The target was a type II toxin-antitoxin system VapC family toxin from Thermoproteota.

Target sequence: MFTVVEYPPSLKYVPEVIYPTKRDYALAIKWQVMLRKRGSPLPAVDLLIAAIAFNRGMELVTLDKHFEAVKQVEPQLRIVNRV

Starting nanobody, numbered sequentially along the chain: QVQLVESGGGLVQAGGSLRLSCAVSGRIPSNYAVGWFRQAPGKEREFVATISWGGDYTLYADSVKGRFTISRDTAKNMVFLQMNSLKIEDTALYYCAVLRLGIYGGRVFLYPPDYWGQGTQVTVSS

This is the structural model for those sequences.
């Protein structure tokens, strides 16, 4: 079974590899410190994925609702769970 | 409300250069990008390049990589497309557009643009 996310038909995927930068790691660490103070830490990889999207001005599209916790410390992060 | 005004189109010889400008009126939110699209006669409008407004990201269509460079001046609310090594097949009506970018499963995608300009004609002669 394919779990391909259904987007508007005009969406275009671009085959581009995005590598994390030092800035992405730094932001993920900052968020984890803040989230731990709130009792809501997330896996480091998830925070890195969110930081990658945020630093590039992108919406993070994910089926995993636990990413919403990042908005507690970064309200400007745009997350789309399902359209 | 966002309005887009393109300029800088014209007639140029193959191998030449042109610089397009897009003046954006209104506020562009940080999760948005500004891009260039083009439409040749009888063809569908196609993506050319885009630059994120609030983040660090540029994206080019394969057909223009290495020849075109997109840039922005956020203080002036302007976006530019430097077009070098122009080819006859670059002849088209070039549109500025405002759109969102997304990432899913490590893949980048473009949402349909929210706003379009009127377009500026680029004609490349042999």
């Amino acid at each position: 079974m394919f779990t391909v996310v259904e987007y508007p038909p005009s969406l275009k995927y671009v085959p581009e590899v995005i590598y994390p930068t030092k800035r992405d790691y730094a932001l993920a660490i900052k968020w984890q410190v803040m989230l731990r103070k709130r009792g809501s830490p997330l896996p480091a990889v998830d925070l890195l994925i969110a930081a990658i999207a945020f630093n590039r001005g992108m919406e993070l599209v994910t089926l995993d609702k636990h990413f919403e916790a990042v908005k507690q410390v970064e309200p400007q992060l745009r997350i789309v769970n399902r359209v | 409300q966002v309005q887009l005004v393109e300029s800088g189109g014209g007639l140029v010889q193959a191998g030449g250069s042109l610089r397009l400008s897009c003046a954006v009126s209104g506020r562009i939110p940080s999760n948005y990008a500004v891009g260039w699209f083009r439409q040749a006669p009888g063809k569908e409008r196609e993506f050319v390049a885009t630059i994120s407004w609030g983040g660090d990201y540029t994206l080019y269509a394969d057909s223009v990589k290495g020849r075109f460079t997109i840039s922005r001046d956020t203080a002036k609310n302007m976006v530019f497309l430097q077009m070098n090594s122009l080819k006859i097949e670059d002849t088209a009506l070039y549109y500025c557009a405002v759109l969102r970018l997304g990432i899913y499963g490590g893949r980048v995608f473009l949402y349909p643009p929210d706003y379009w300009g009127q377009g500026t004609q680029v004609t490349v002669s042999s």

All structures and binding effects described here were computed, not measured.

The first step made the substitution Y104F in the binder's CDR3, where Tyr104 lay against target Tyr7 and Val61. Predicted binding was about the same, and the starting design remained the running best. Phe104 found no stable contact, the binder shifted, and its Asp56 lost a salt bridge to target Arg23. The contacts did not explain why these losses cost so little.

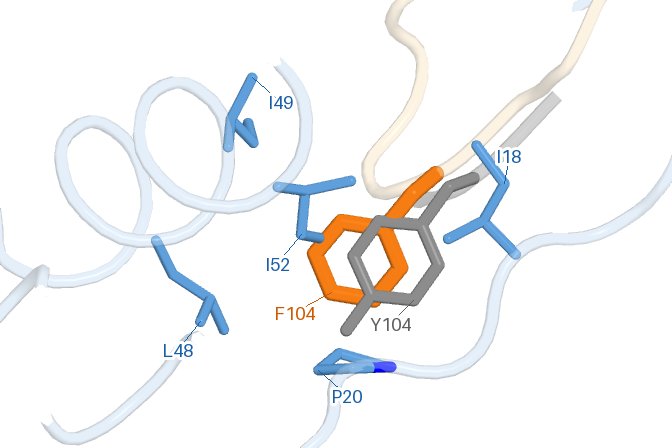
Y104F near target Ile18, Ile49 and Ile52, with the earlier binder overlaid on the new pose (old side chain gray, new orange, target residues blue). The close-ups each come from a single predicted structure, whose polar contacts are dashed; a bond that most other predictions lack is treated as absent in the text.

The second step combined G55D in CDR2 with G102H in CDR3. Gly55 had grazed target Asn55, Arg56 and Gly57, and Gly102 had grazed target Met58 and Glu59. The pair was predicted to weaken binding greatly and was dropped. The variant could not be placed reliably on the target, and neither substitution could be blamed alone.

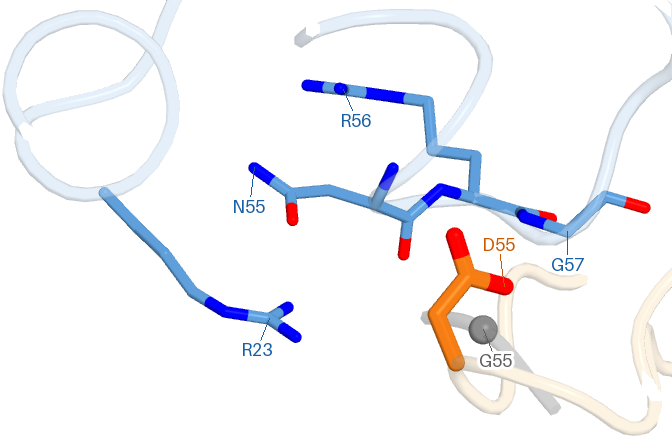
G55D overlaid on the earlier pose, beside target Arg23, Asn55, Arg56 and Gly57.

Next came F109N and P112F, both in CDR3. Phe109 had rested on target Tyr7, Leu11, Tyr13 and Val61, while Pro112 brushed Ser10 and Leu11. Predicted binding weakened, so neither was kept. Asn109 made only faint contacts, and binder Leu110 lost its backbone hydrogen bond to target Lys12. These losses may have outweighed Phe112's new packing on target Pro9 and Leu11 and its backbone bond to Pro9.

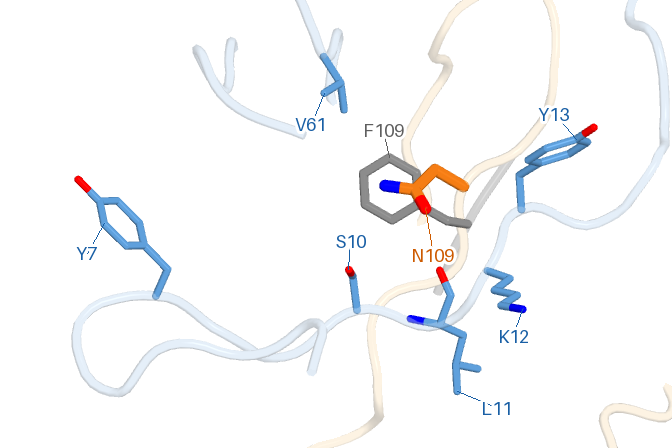
F109N among target Tyr7, Leu11, Lys12 and Tyr13.

G102A added a methyl group to the CDR3 glycine that skimmed target Met58 and Glu59. It was predicted to strengthen binding, and the variant became the running best. Ala102 touched those residues and target Val61 only lightly, while binder Phe109 gained contact with target Lys12. Alanine restricts the backbone more than glycine, so it may have steadied the loop.

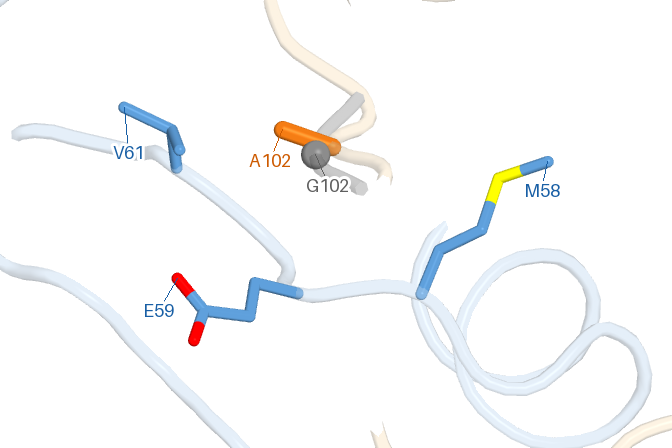
G102A beside target Met58, Glu59 and Val61.

The fifth step, A102R, put a long, positive side chain where alanine had lightly met target Met58, Glu59 and Val61. Modelled binding hardly changed, and Ala102 stayed. The arginine formed a salt bridge with target Glu59 and lay against Val61 and Val80, but binder Tyr111 lost its own hydrogen bond to Glu59. Gains and losses plausibly cancelled.

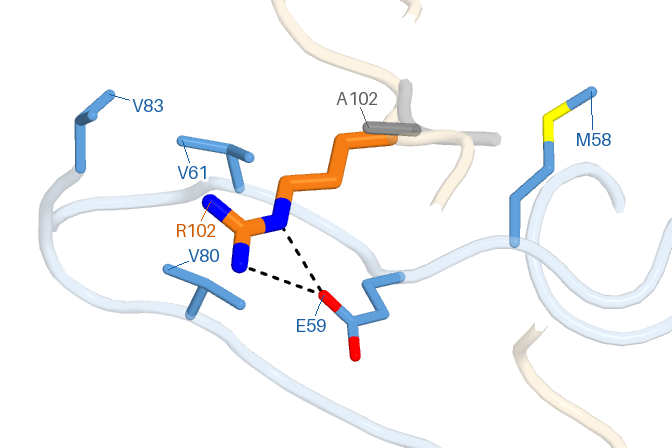
A102R with target Glu59, Val61 and Val80.

A102N exchanged the same lightly engaged alanine for a short amide. A large weakening of binding was predicted, and the running best stood. Asn102 pressed against target Glu59 and Val61, while binder Phe109 lost contact with target Lys12. Since arginine had been tolerated, size alone was an unlikely cause; partly burying an amide without a hydrogen-bond partner may have been costly.

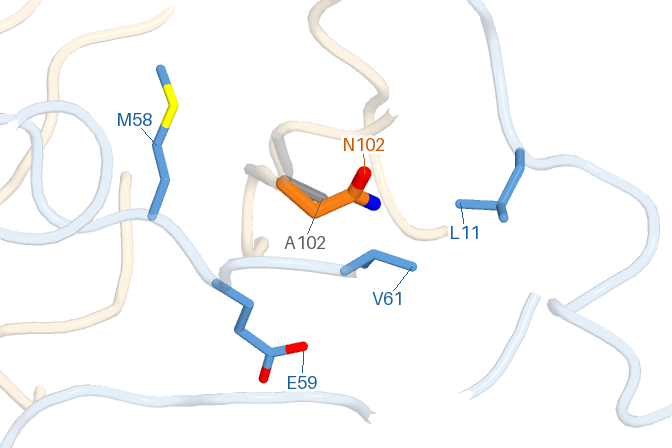
A102N near target Met58, Glu59 and Val61.

With F109S, the binder gave up a ring that contacted target Tyr7, Leu11, Lys12 and Tyr13. This left predicted binding about level, and it was not adopted. Ser109 hydrogen-bonded to Tyr7 and still touched Leu11, which binder Tyr104 now reached too. These contacts perhaps compensated for the missing ring.

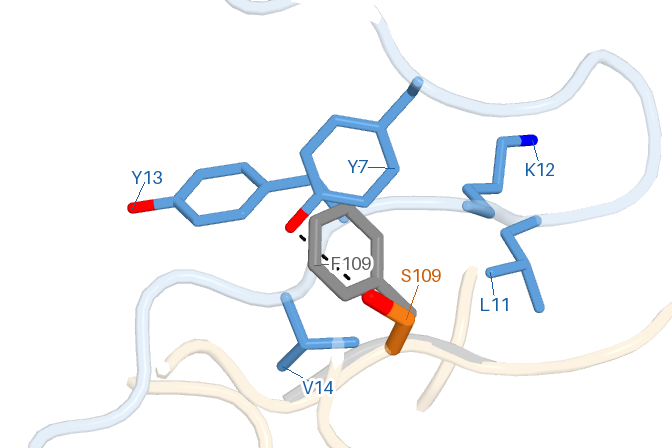
F109S with target Tyr7, Leu11, Lys12 and Tyr13.

In the eighth step, Y104I replaced the CDR3 tyrosine lying on target Tyr7 and Val61. No appreciable change in binding was predicted, so the tyrosine was retained. Ile104 kept only the Val61 contact. Together with Y104F, this suggested that the position did not depend on tyrosine in particular.

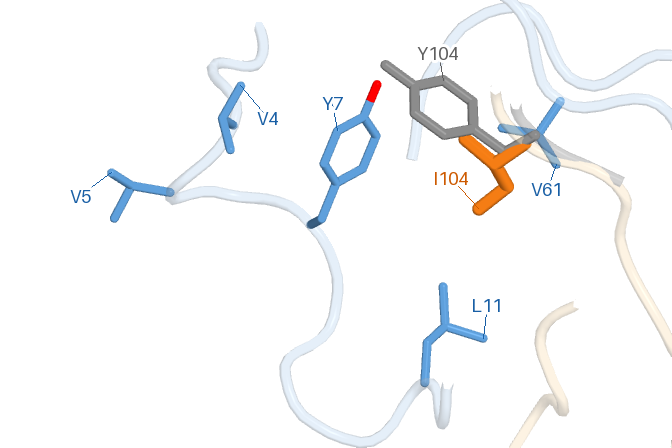
Y104I near target Tyr7, Leu11 and Val61.

A102H and I103K were then made together in CDR3. Next to the light contacts of Ala102, Ile103 had nestled against target Ile52, Ala53 and Met58, its backbone hydrogen-bonded to those of Glu59 and Val61. Predicted binding fell sharply, and both were discarded. No dependable pose emerged. A lysine charge would probably suit this nonpolar patch poorly, but His102 had also been present in the second step and could have been responsible.

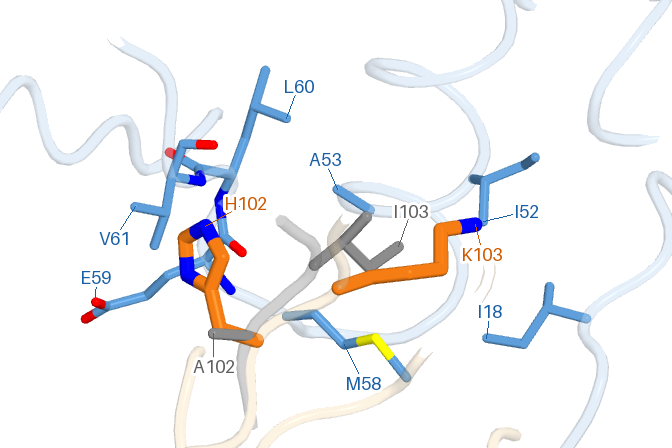
A102H and I103K overlaid on the earlier pose, with target Ile52, Ala53, Met58, Glu59 and Val61.

The tenth step, S52W, enlarged a CDR2 serine that only just reached target Arg56. Binding was predicted to strengthen, and Trp52 joined Ala102 in the running best. The tryptophan lay across target Asn55, Arg56 and Gly57, while binder Ile103 traded target Ile52 and Met58 for Ile49 and Leu60. The broad indole ring likely helped by covering surface that serine had left open.

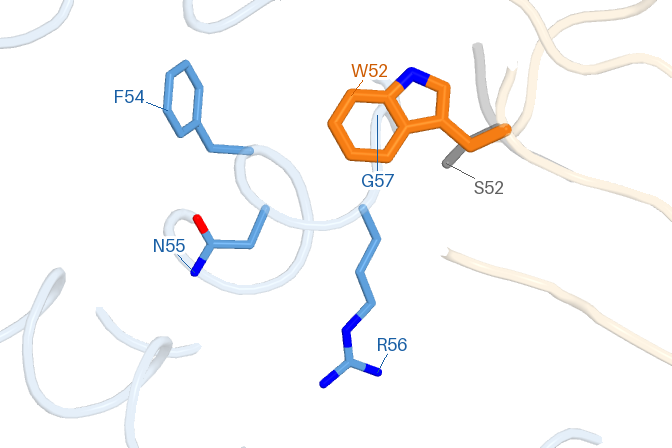
S52W beside target Phe54, Asn55, Arg56 and Gly57.

R100S shortened a CDR3 arginine that leaned on target Glu59 and formed a salt bridge with it. The substitution was predicted to weaken binding severely and was rejected. Ser100 held no lasting contact, the pose moved, and binder Ile103 left target Ile49 and Leu60. The charge pair had probably helped to position the loop.

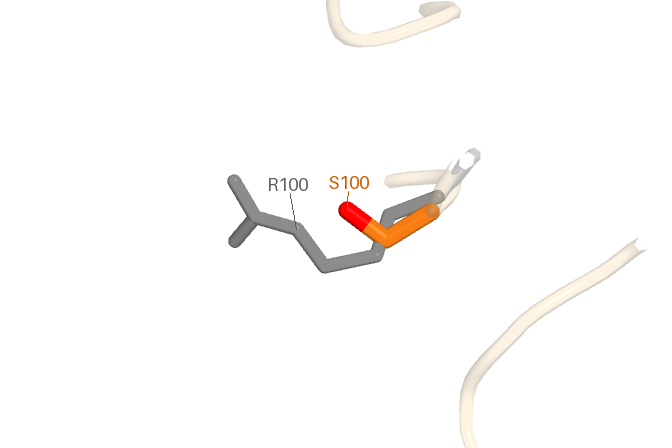
R100S with the earlier binder overlaid on the new pose and no target residue close enough to draw.

R107M removed the charge from another CDR3 arginine, this one resting on target Tyr13. Weaker binding was predicted, so Arg107 stayed. In an altered pose, Met107 contacted target Ile49, Leu60, Thr62 and Phe67, while binder Ile103 lost Ile49 and Leu60. The nonpolar methionine may have competed for the patch that Ile103 had occupied.

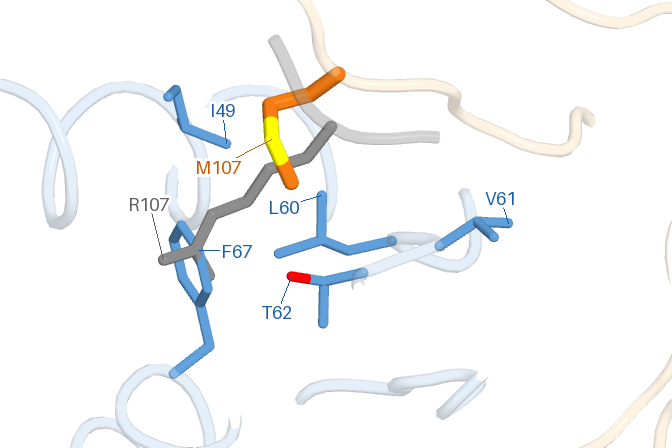
R107M near target Ile49, Leu60, Thr62 and Phe67, with the earlier binder overlaid on the new pose.

The thirteenth step paired G106S with F109W in CDR3. Gly106 had brushed target Ile18, and Phe109 had contacted target Tyr7, Leu11, Lys12 and Tyr13. Together they were predicted to weaken binding and were set aside. Ser106 grazed target Ile49, and Trp109 kept the old ring's contacts except Tyr7. A poorer ring fit or reduced backbone freedom could each have contributed.

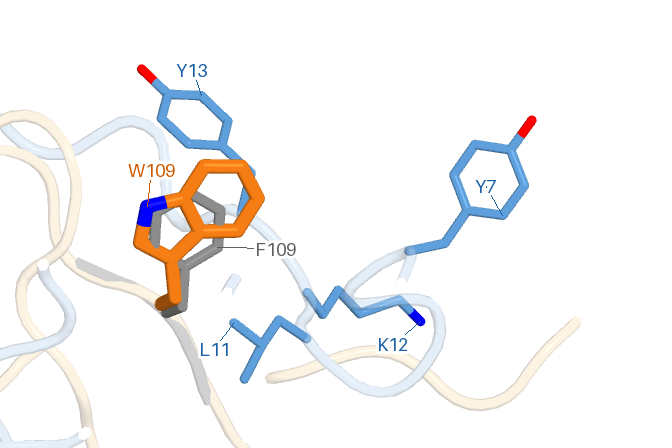
F109W among target Tyr7, Leu11, Lys12 and Tyr13.

I103L and V108I followed, again in CDR3. Ile103 had sat against target Ile49, Ala53 and Leu60, and Val108 against target Ile18 and Met58. Stronger binding was predicted, and both entered the running best. Leu103 contacted target Ile49, Ile52, Ala53 and Met58, while Ile108 added packing on target Val14 and Glu16. Both positions kept their backbone hydrogen bonds. The pair probably filled the surface more snugly, although their contributions could not be separated.

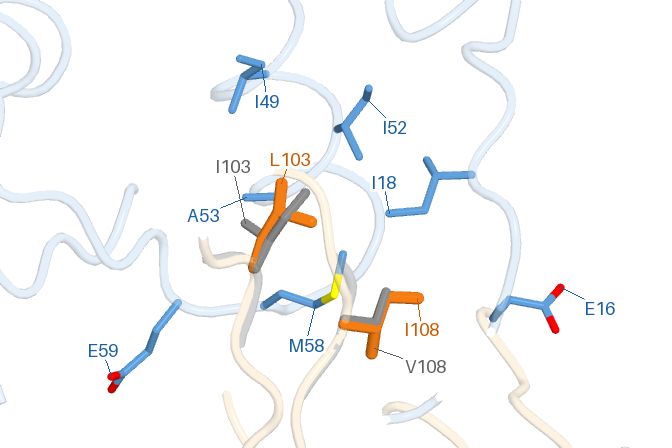
I103L and V108I with target Glu16, Ile18, Ile49, Ile52, Ala53 and Met58.

G106N gave a side chain to the CDR3 glycine that skimmed target Ile18. Predicted binding weakened greatly, and the glycine was kept. The binder moved, with Asn106 hydrogen-bonding to the backbone of target Thr3 and touching Val5, while binder Ile108 lost its packing on target Val14. Glycine may have permitted a loop shape that other residues disfavored, consistent with the step containing G106S.

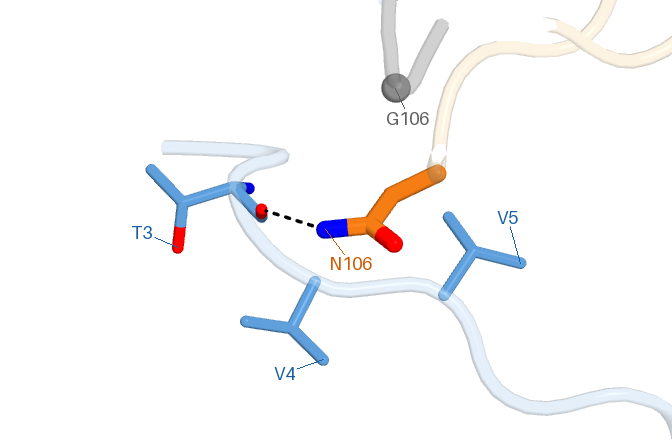
G106N beside target Thr3, Val4 and Val5, with the earlier binder overlaid on the new pose.

Y111W replaced a CDR3 tyrosine that lay against target Leu11 and Glu59 and hydrogen-bonded to the latter. It was predicted to weaken binding a great deal and was not carried forward. The pose changed, and Trp111 instead hydrogen-bonded to target Glu16 and contacted Arg56 and Met58. The bulkier ring presumably could not reproduce tyrosine's fit and bond to Glu59.

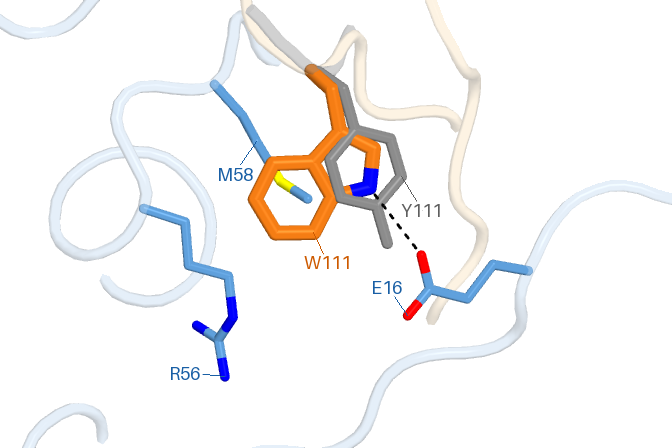
Y111W near target Glu16, Arg56 and Met58, with the earlier binder overlaid on the new pose.

The best design overall carried S52W, G102A, I103L and V108I, and it was predicted to bind far more strongly than the starting nanobody.

Final sequence: QVQLVESGGGLVQAGGSLRLSCAVSGRIPSNYAVGWFRQAPGKEREFVATIWWGGDYTLYADSVKGRFTISRDTAKNMVFLQMNSLKIEDTALYYCAVLRLALYGGRIFLYPPDYWGQGTQVTVSS

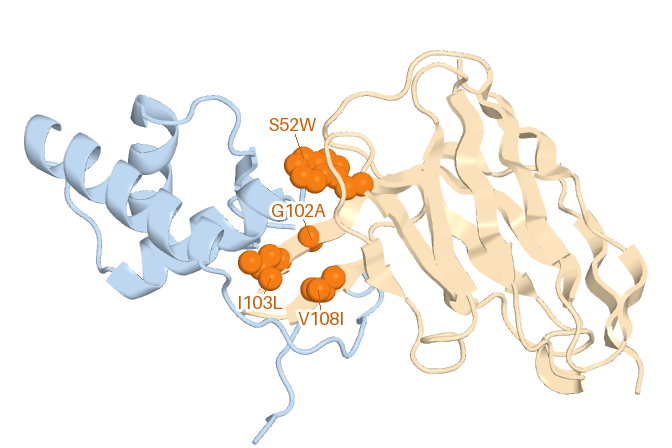
The final complex, with the target pale blue, the binder pale orange and the substituted side chains as orange spheres.

Against this target, the predictions favored a CDR3 held by backbone hydrogen bonds, from binder positions 101 and 103 to target Glu59 and Val61, and from positions 108 and 110 to target Val14 and Lys12. Aliphatic side chains suited this arrangement, with Leu103 on the nonpolar patch around target Ile49, Ile52 and Ala53, and Ile108 beside target Ile18 and Met58. Target Glu59 was best met by a salt bridge from binder Arg100 and a hydrogen bond from Tyr111. Elsewhere in the binder, the predictions favored a broad aromatic ring at 52, alanine at 102 (with arginine tolerated), glycine at 106 and arginine at 107. Position 104 was permissive, and 109 accepted serine as well as phenylalanine.

The predictions argued against asparagine at binder positions 102 or 106, methionine at 107, and removing either side-chain partner of target Glu59. Histidine at 102 and lysine at 103 were suspect, though tried only in combination. New contacts gained by moving the whole binder brought no predicted benefit; the favored substitutions added modest packing while preserving the backbone pairing.